The binder in this study covered a largely hydrophobic surface made of several strands and the loops beside them, rich in leucine, isoleucine and aromatic side chains. One strand near the start of the target chain also offered backbone groups for hydrogen bonding. The target was a TonB-dependent receptor-like beta-barrel domain-containing protein from Sphingomonas, and the sequence used may represent only one domain of it.

Target sequence: MLQLWAENGTPMLGLGDRLFKFAGVANVGWDFTGGAQSGTIVDGRFTQYPNCVPFAFSIRNNFDNRGGGVQLNISGNTLTWSYPYPETDKAYKRPNTQFIYGIY

Starting sequence of the 93-residue minibinder: DNLSARVERLGPGEFRYTLRIEGMPDIIIRARLTAPNIYRLVVDGRNYRARAESEDELRQAAAFLFTRRVAERRGEPPSLYLFARIAWLLLNQ

Predicted complex (target, then binder):
Amino acid sequence: MLQLWAENGTPMLGLGDRLFKFAGVANVGWDFTGGAQSGTIVDGRFTQYPNCVPFAFSIRNNFDNRGGGVQLNISGNTLTWSYPYPETDKAYKRPNTQFIYGIY
Amino acid sequence: DNLSARVERLGPGEFRYTLRIEGMPDIIIRARLTAPNIYRLVVDGRNYRARAESEDELRQAAAFLFTRRVAERRGEPPSLYLFARIAWLLLNQ
Repeated sequence: MLQLWAENGTPMLGLGDRLFKFAGVANVGWDFTGGAQSGTIVDGRFTQYPNCVPFAFSIRNNFDNRGGGVQLNISGNTLTWSYPYPETDKAYKRPNTQFIYGIY
Repeated sequence: DNLSARVERLGPGEFRYTLRIEGMPDIIIRARLTAPNIYRLVVDGRNYRARAESEDELRQAAAFLFTRRVAERRGEPPSLYLFARIAWLLLNQ
């Protein structure tokens, strides 16, 4: 159980605060999922606790400013990743993206 | 954000964490065990106290302090995204 105080004793993190619990890492995009526009990851940990907050964000991508970067959304136990363009044989519309996800 | 982090074990109960962000001087946090599960952390001359029952908890305290220090240097509110990124980097050493 983590607690943190400033030197003057002011609490900064207390008993009611949550720590990050990372559930996983995923790779999507041309080299991993080809031309697929979207996909899902189902993980029971997204709703593991009554007040937990799911998160996902990219940590690496080869985005080149032509648009079409992956969008990440979590609802219930399902993370959805999606690209804005329909299925395609154009690699630049599916930039490789690594993202992490979990709860806090 | 172009950032990296490093964990150094300097001895029993003594750690140094370094955060490097492109375009910003490195931030260094020194942590030292001072009592069972109690650590003193120093960030740019300021002292903090943490109760941590594991090294992973201590690293998340460091990530929180890094996040606040970055926010101070940038004149911005602390970023949850940055906090999660730094925590992930420190935990995956």

Every structure and outcome described here came from computational prediction, and none was measured in an assay.

In the starting model, the binder's fifth strand paired with the target through backbone hydrogen bonds to Gln3, Trp5 and Glu7. Its first helix lay over the target's Leu2, Leu4, Met12, Leu13 and Leu19, and its second helix over Phe20, Phe22, Val25, Phe57, Ile59, Ile100 and Tyr104. Each round changed the binder and compared the variant with the parent sequence, meaning the best design up to that point.

Round 1 made the change A61L in the first helix. For the binder in complex with the target, this was predicted to be affinity-neutral. Ala61 had rested on the target's Leu2, and the longer leucine reached Leu19 as well, while the binder's Arg51 gained contact with Gln3. However, the binder's Glu57 lost its packing against Met1 and its hydrogen bond to the Leu2 backbone, and its Phe64 lost contact with Met12. The gains and losses may have cancelled, and the parent sequence was kept.

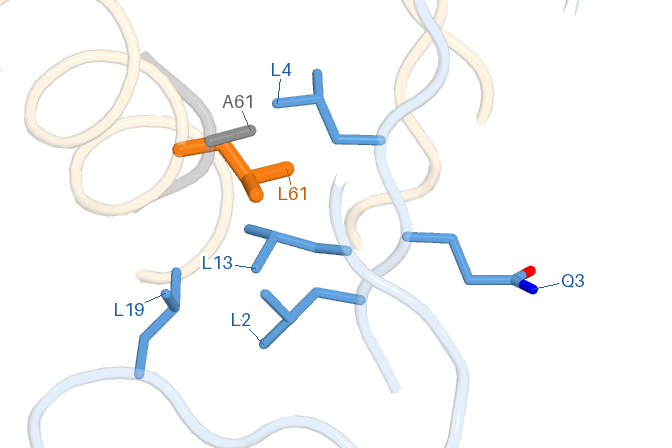
The A61L change near the target's Leu2, Gln3, Leu4, Leu13 and Leu19, with the old side chain in gray, the new one in orange and target residues in blue. Here and below, any dashes link polar atoms that lie close in one sampled model; the text goes by what most predictions agree on, which may be fewer bonds.

Round 2 combined A50V, in the fifth strand, with P77E, in a loop. With both introduced, binding was predicted to improve. Ala50 had only grazed the target's Gln3, Leu4 and Trp5, and valine did much the same while also brushing Leu2. Neither proline nor glutamate at position 77 made lasting contact with the target. Elsewhere, the binder's Tyr48 gained packing against Leu4, and its Glu57 lost its contacts with Met1. Valine suits strands and might have steadied the paired edge, but neither change was tested alone, so the credit could not be assigned. Both were carried forward in the new parent sequence.

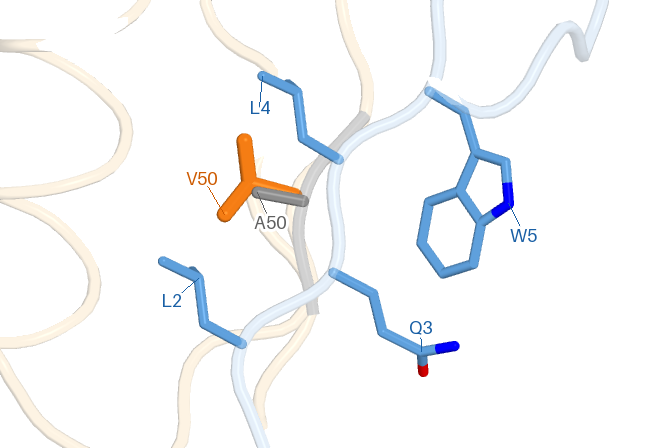
The A50V change, shown with the target's Leu2, Gln3, Leu4 and Trp5.

Round 3 tested Q60E in the first helix. Under this variant, interaction with the target was predicted to be strongly disfavoured. Gln60 had lain against the target's Leu19 and hydrogen-bonded to the backbone of Phe20. With glutamate, the complex could not be modelled reliably. Glutamate is similar in shape to glutamine, but it lacks the amide's hydrogen-bond donor and carries a charge that is costly to bury among hydrophobic residues. Either difference could have mattered, and the change was dropped.

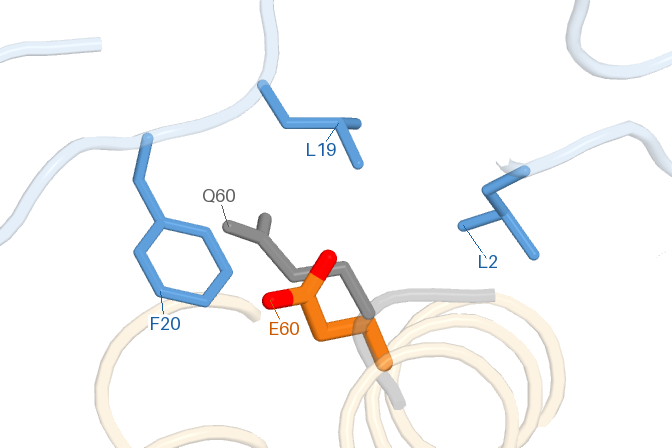
The Q60E change, shown with the target's Leu2, Leu19 and Phe20.

Round 4 brought R51T into the fifth strand, a change predicted to reduce affinity. Arg51 had paired with the target's Gln3 backbone, formed a further hydrogen bond to that residue and packed against Trp5. Threonine kept the pairing and the Trp5 contact, and its side chain bonded to the backbones of Met1 and Gln3. The neighbouring binder residue Val50 also settled against Leu4. These contacts did not explain the decline, although a long, positively charged side chain may suit the tryptophan ring better than a short one. Arg51 stayed.

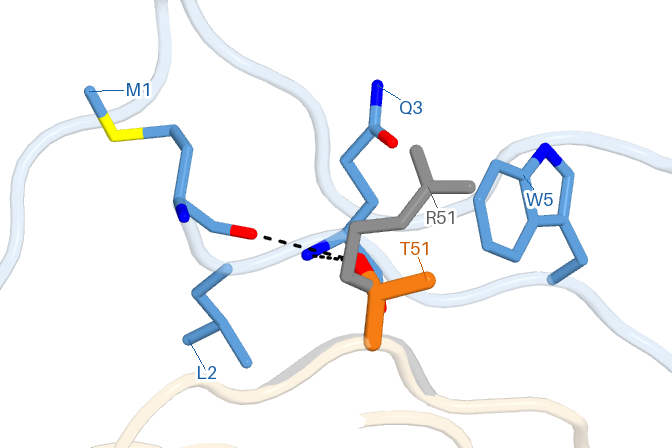
The R51T change, shown with the target's Met1, Leu2, Gln3 and Trp5.

Round 5 introduced E57Y into the first helix, and binding was predicted to weaken. In the parent sequence, Glu57 lay against the target's Leu2, whereas the tyrosine variant had no dependable placement on the target. An aromatic ring might seem a natural partner for leucine, but it may have been too bulky or rigid beside the start of the target chain. Glutamate was retained.

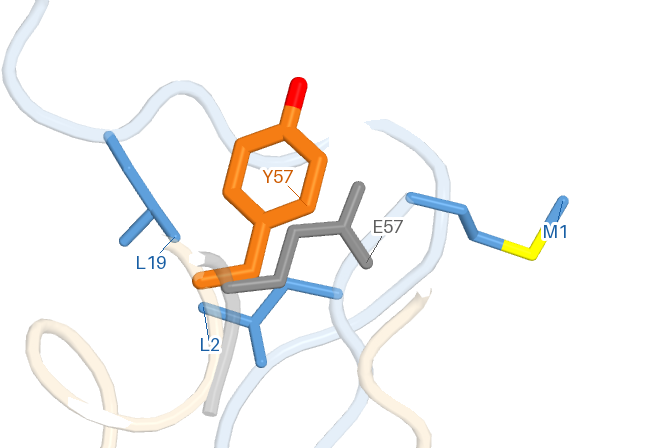
The E57Y change, shown with the target's Met1, Leu2 and Leu19.

Round 6 moved to the second helix with A84L, under which the interaction was predicted to be disfavoured. The methyl group of Ala84 had sat against the target's Phe20 and Phe57. The leucine variant gave no trustworthy model of the complex. When a side chain as small as alanine already touches the rings opposite it, there may be little space left, so a larger one could push the helix away. The change was not kept.

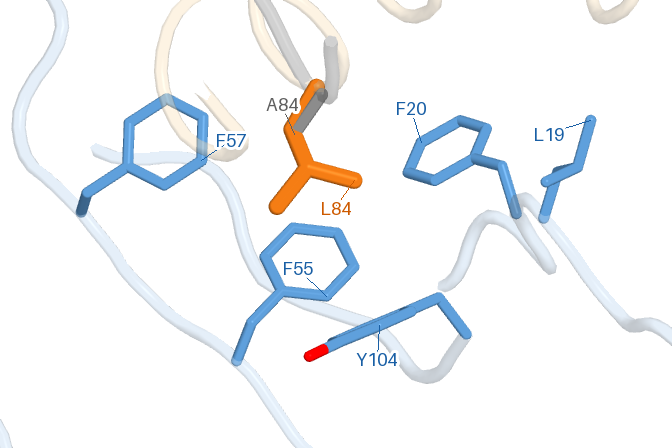
The A84L change, shown with the target's Leu19, Phe20, Phe55, Phe57 and Tyr104.

Round 7 paired P36D, in a loop, with W88L, in the second helix. For the complex, this pair was predicted to be strongly affinity-reducing. Pro36 had no persistent contact with the target, while Trp88 had spread across Phe22, Val25 and Ile100. The variant's position on the target was uncertain. Leucine is hydrophobic but covers much less area than tryptophan, which made lost packing a plausible cause. Replacing the proline could also have disturbed the binder's fold, and the round could not separate these effects. Both changes were discarded.

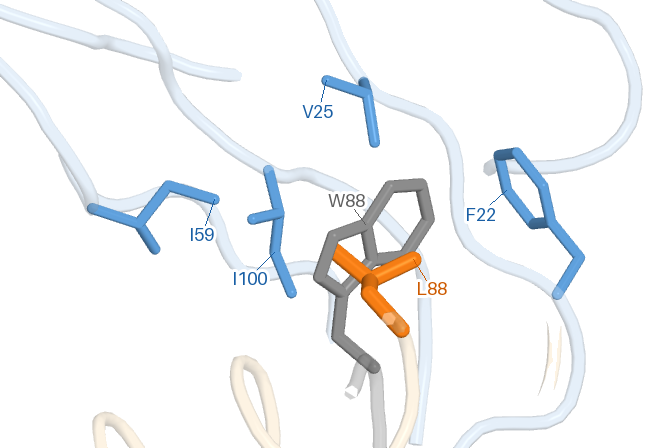
The W88L change, shown with the target's Phe22, Val25, Ile59 and Ile100.

Round 8 placed A84F in the binder, and binding was predicted to weaken greatly. Where alanine had fitted against the target's Phe20 and Phe57, phenylalanine left the complex without a reliable model. Any opportunity for aromatic stacking apparently did not make up for the added volume. The predicted penalty was larger than with leucine, consistent with a tight space that tolerates bulk poorly. Ala84 remained.

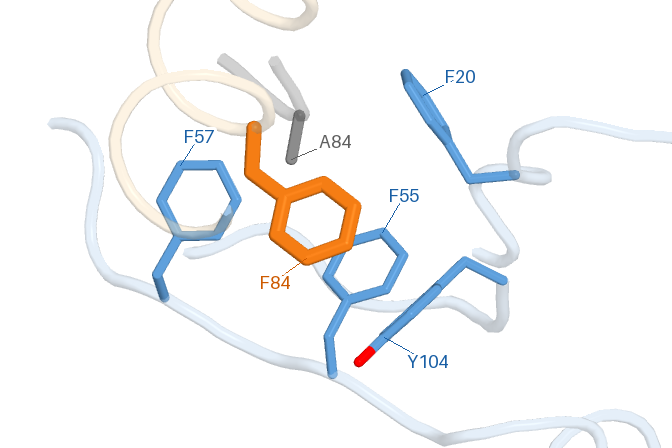
The A84F change, shown with the target's Phe20, Phe55, Phe57 and Tyr104.

Round 9 made the change N47R in the fifth strand, and the interaction was predicted to be essentially unaffected. Asparagine and arginine both lay against the target's Glu7 and paired with it backbone to backbone. No salt bridge appeared, despite the opposite charges of arginine and glutamate. This position seemed to contribute mainly through its backbone, which the change left intact. The parent sequence stood.

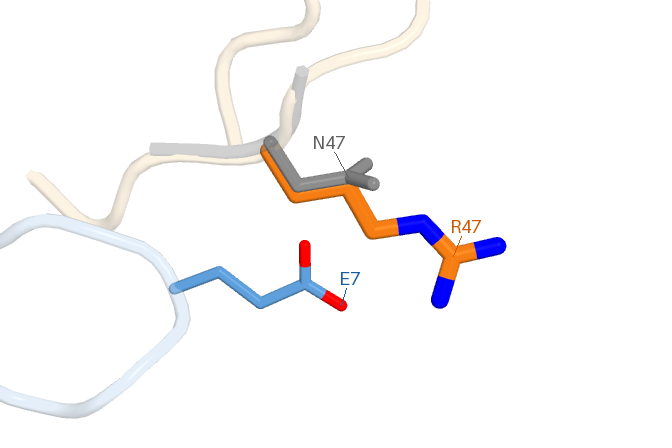
The N47R change, shown with the target's Glu7.

Round 10 tested Q60V, which was predicted to lower affinity. The packing of Gln60 against the target's Leu19 and its bond to the Phe20 backbone gave way to a complex that could not be placed with confidence. Valine is uncharged, so buried charge could not account for both results at this position. What valine and glutamate share is the absence of a side-chain hydrogen-bond donor, suggesting that the glutamine amide mattered. Valine is also shorter and less suited to a helix. Gln60 was kept.

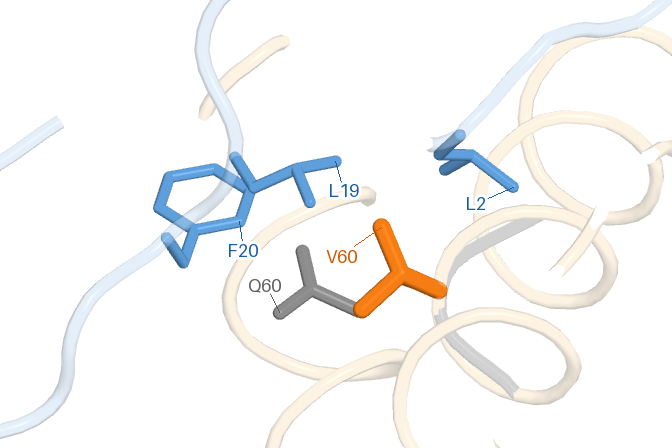
The Q60V variant laid onto the earlier design's pose, shown with the target's Leu2, Leu19 and Phe20.

Round 11 introduced R51K, and binding was predicted to stay about the same. Lysine preserved the backbone pairing with the target's Gln3 and the packing against Trp5. It lost the additional hydrogen bond that arginine had made to Gln3, but lay against that residue instead. Together with the threonine result, this suggested that length or positive charge counted for more than that particular bond. The parent sequence did not change.

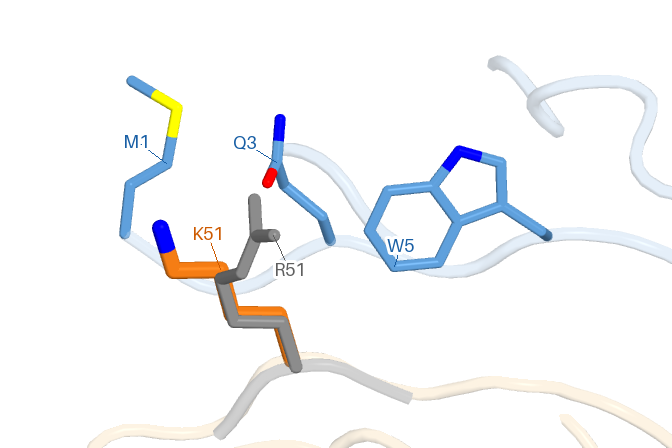
The R51K change, shown with the target's Met1, Gln3 and Trp5.

Round 12 made the change Y81R in the second helix. Under this variant, the interaction was predicted to be favoured. Tyr81 had packed against the target's Phe57. Arginine maintained that contact and added hydrogen bonds to both the backbone and the side chain of Ser58. Its long stem can lie along an aromatic ring while its tip reaches polar groups, a combination that probably suited this mixed part of the surface. Arg81 joined Val50 and Glu77 in the parent sequence.

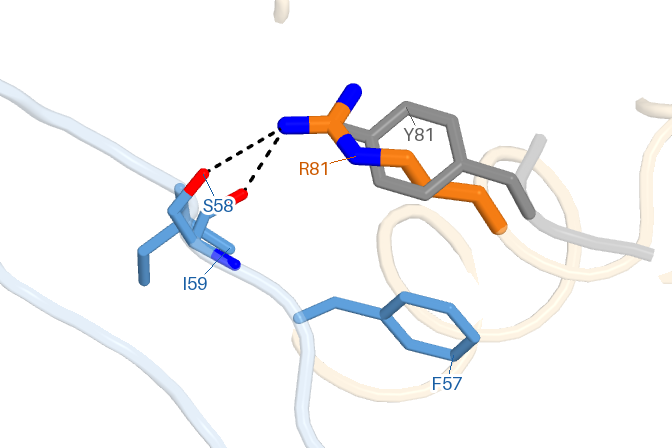
The Y81R change, shown with the target's Phe57, Ser58 and Ile59.

Round 13 combined the loop change P25D with W88Y, and the variant was predicted to have much lower affinity. The binder's Pro25 had made no regular contact with the target, whereas Trp88 now lay against Phe22, Ile59 and Ile100. No dependable arrangement emerged for the variant. Tyrosine is aromatic, but it is smaller than tryptophan and brings a hydroxyl group to a hydrophobic patch. Both replacements of Trp88 thus fared badly, yet each came with a proline-to-aspartate change, so the tryptophan's importance remained an inference. Neither change was adopted.

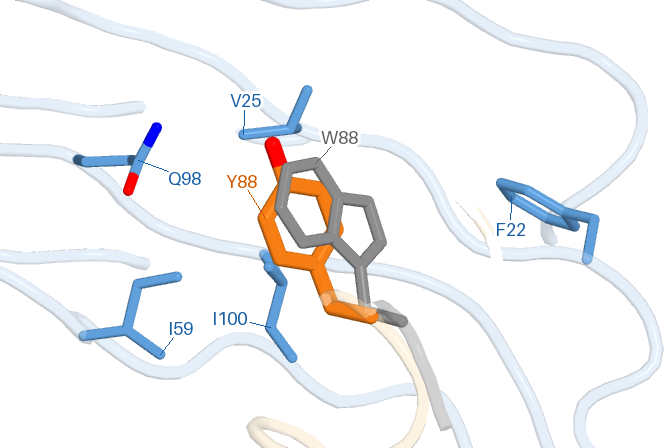
The W88Y change, shown with the target's Phe22, Val25, Ile59, Gln98 and Ile100.

Round 14 introduced R68Y into the first helix, and binding was predicted to weaken substantially. Arg68 had rested on the target's Met12, while tyrosine made no sustained contact with the target. The flexible arginine could probably follow the methionine in a way that a rigid ring could not, although this local loss may not explain the full size of the effect. Arg68 stayed.

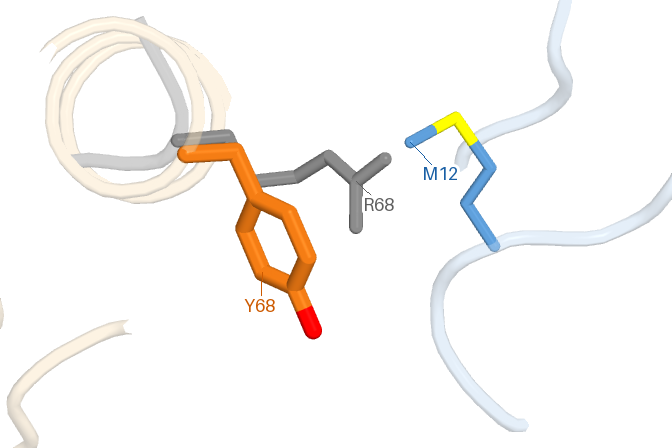
The R68Y change, shown with the target's Met12.

Round 15 tried R51K again, now in the parent sequence containing Arg81. The interaction was predicted to be largely unaffected. Here arginine and lysine made the same contacts, pairing with the target's Gln3 backbone and packing against Gln3 and Trp5. The two long, basic side chains again appeared interchangeable, and arginine was retained.

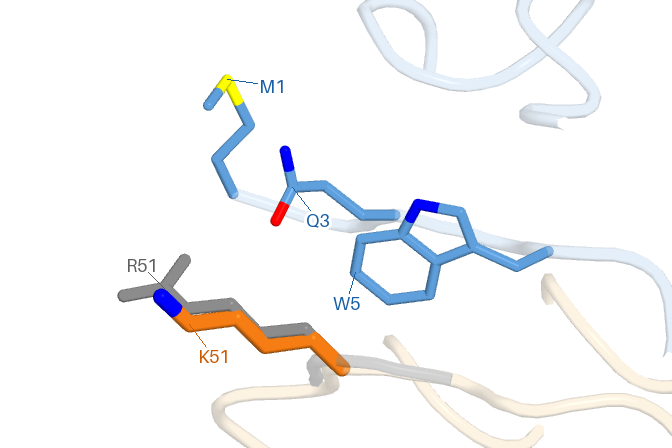
The R51K change, shown with the target's Met1, Gln3 and Trp5.

Round 16 made the change R85W in the second helix. For the complex, this was predicted to be strongly affinity-enhancing. In the parent sequence, Arg85 only skimmed the target's Ile59, whereas tryptophan packed against it. A broad, largely nonpolar ring probably covered the isoleucine better than a charged side chain had. The binder's Arg81 lost its hydrogen bond to the Ser58 side chain but kept the one to the backbone. Trp85 was carried forward.

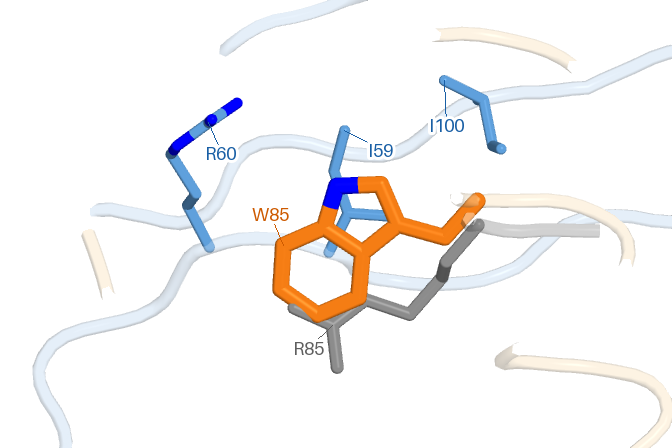
The R85W change, shown with the target's Ile59, Arg60 and Ile100.

The best design overall therefore carried A50V, P77E, Y81R and R85W. It was predicted to bind far better than the starting design, and its interface was modelled with confidence.

Final sequence: DNLSARVERLGPGEFRYTLRIEGMPDIIIRARLTAPNIYRLVVDGRNYRVRAESEDELRQAAAFLFTRRVAERRGEEPSLRLFAWIAWLLLNQ

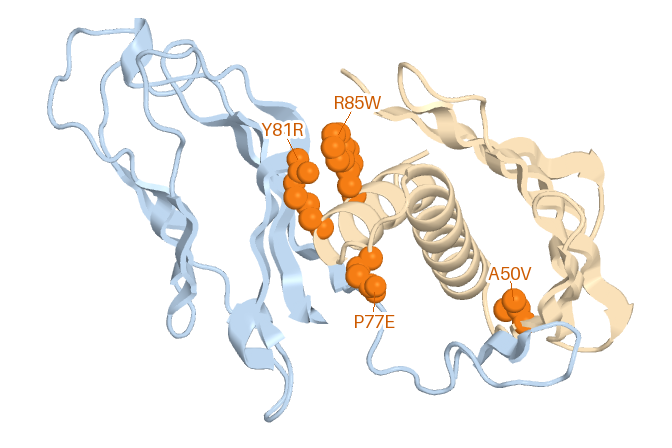
The whole final complex, with the target in pale blue, the binder in pale orange and the side chains that differ from the start as orange spheres.

Taken together, the predictions favoured a binder that paired a strand with the target's Gln3, Trp5 and Glu7 through positions 51, 49 and 47. Position 47 accepted asparagine or arginine, while position 51 did better with a long, basic side chain than with threonine. Val50 and Glu77 were supported only as a pair. In the first helix, the models favoured glutamine at position 60 to bond with the target's Phe20 backbone, arginine at 68 against Met12 and glutamate at 57 beside Leu2. The binder's Phe64 and Leu65 supplied hydrophobic packing around Leu4, though neither was varied.

In the second helix, the predictions favoured a small residue at position 84 against the target's Phe20 and Phe57, arginine at 81 reaching Ser58, and tryptophan at 85 over Ile59. They also supported keeping Trp88 across Phe22, Ile59 and Ile100, with less certainty about its individual role. They argued against extra bulk at 84, tyrosine at 57 or 68, and loss of the amide at 60. A large hydrophobic side chain was favoured where the target's surface was loosely covered, and disfavoured where the fit already appeared close.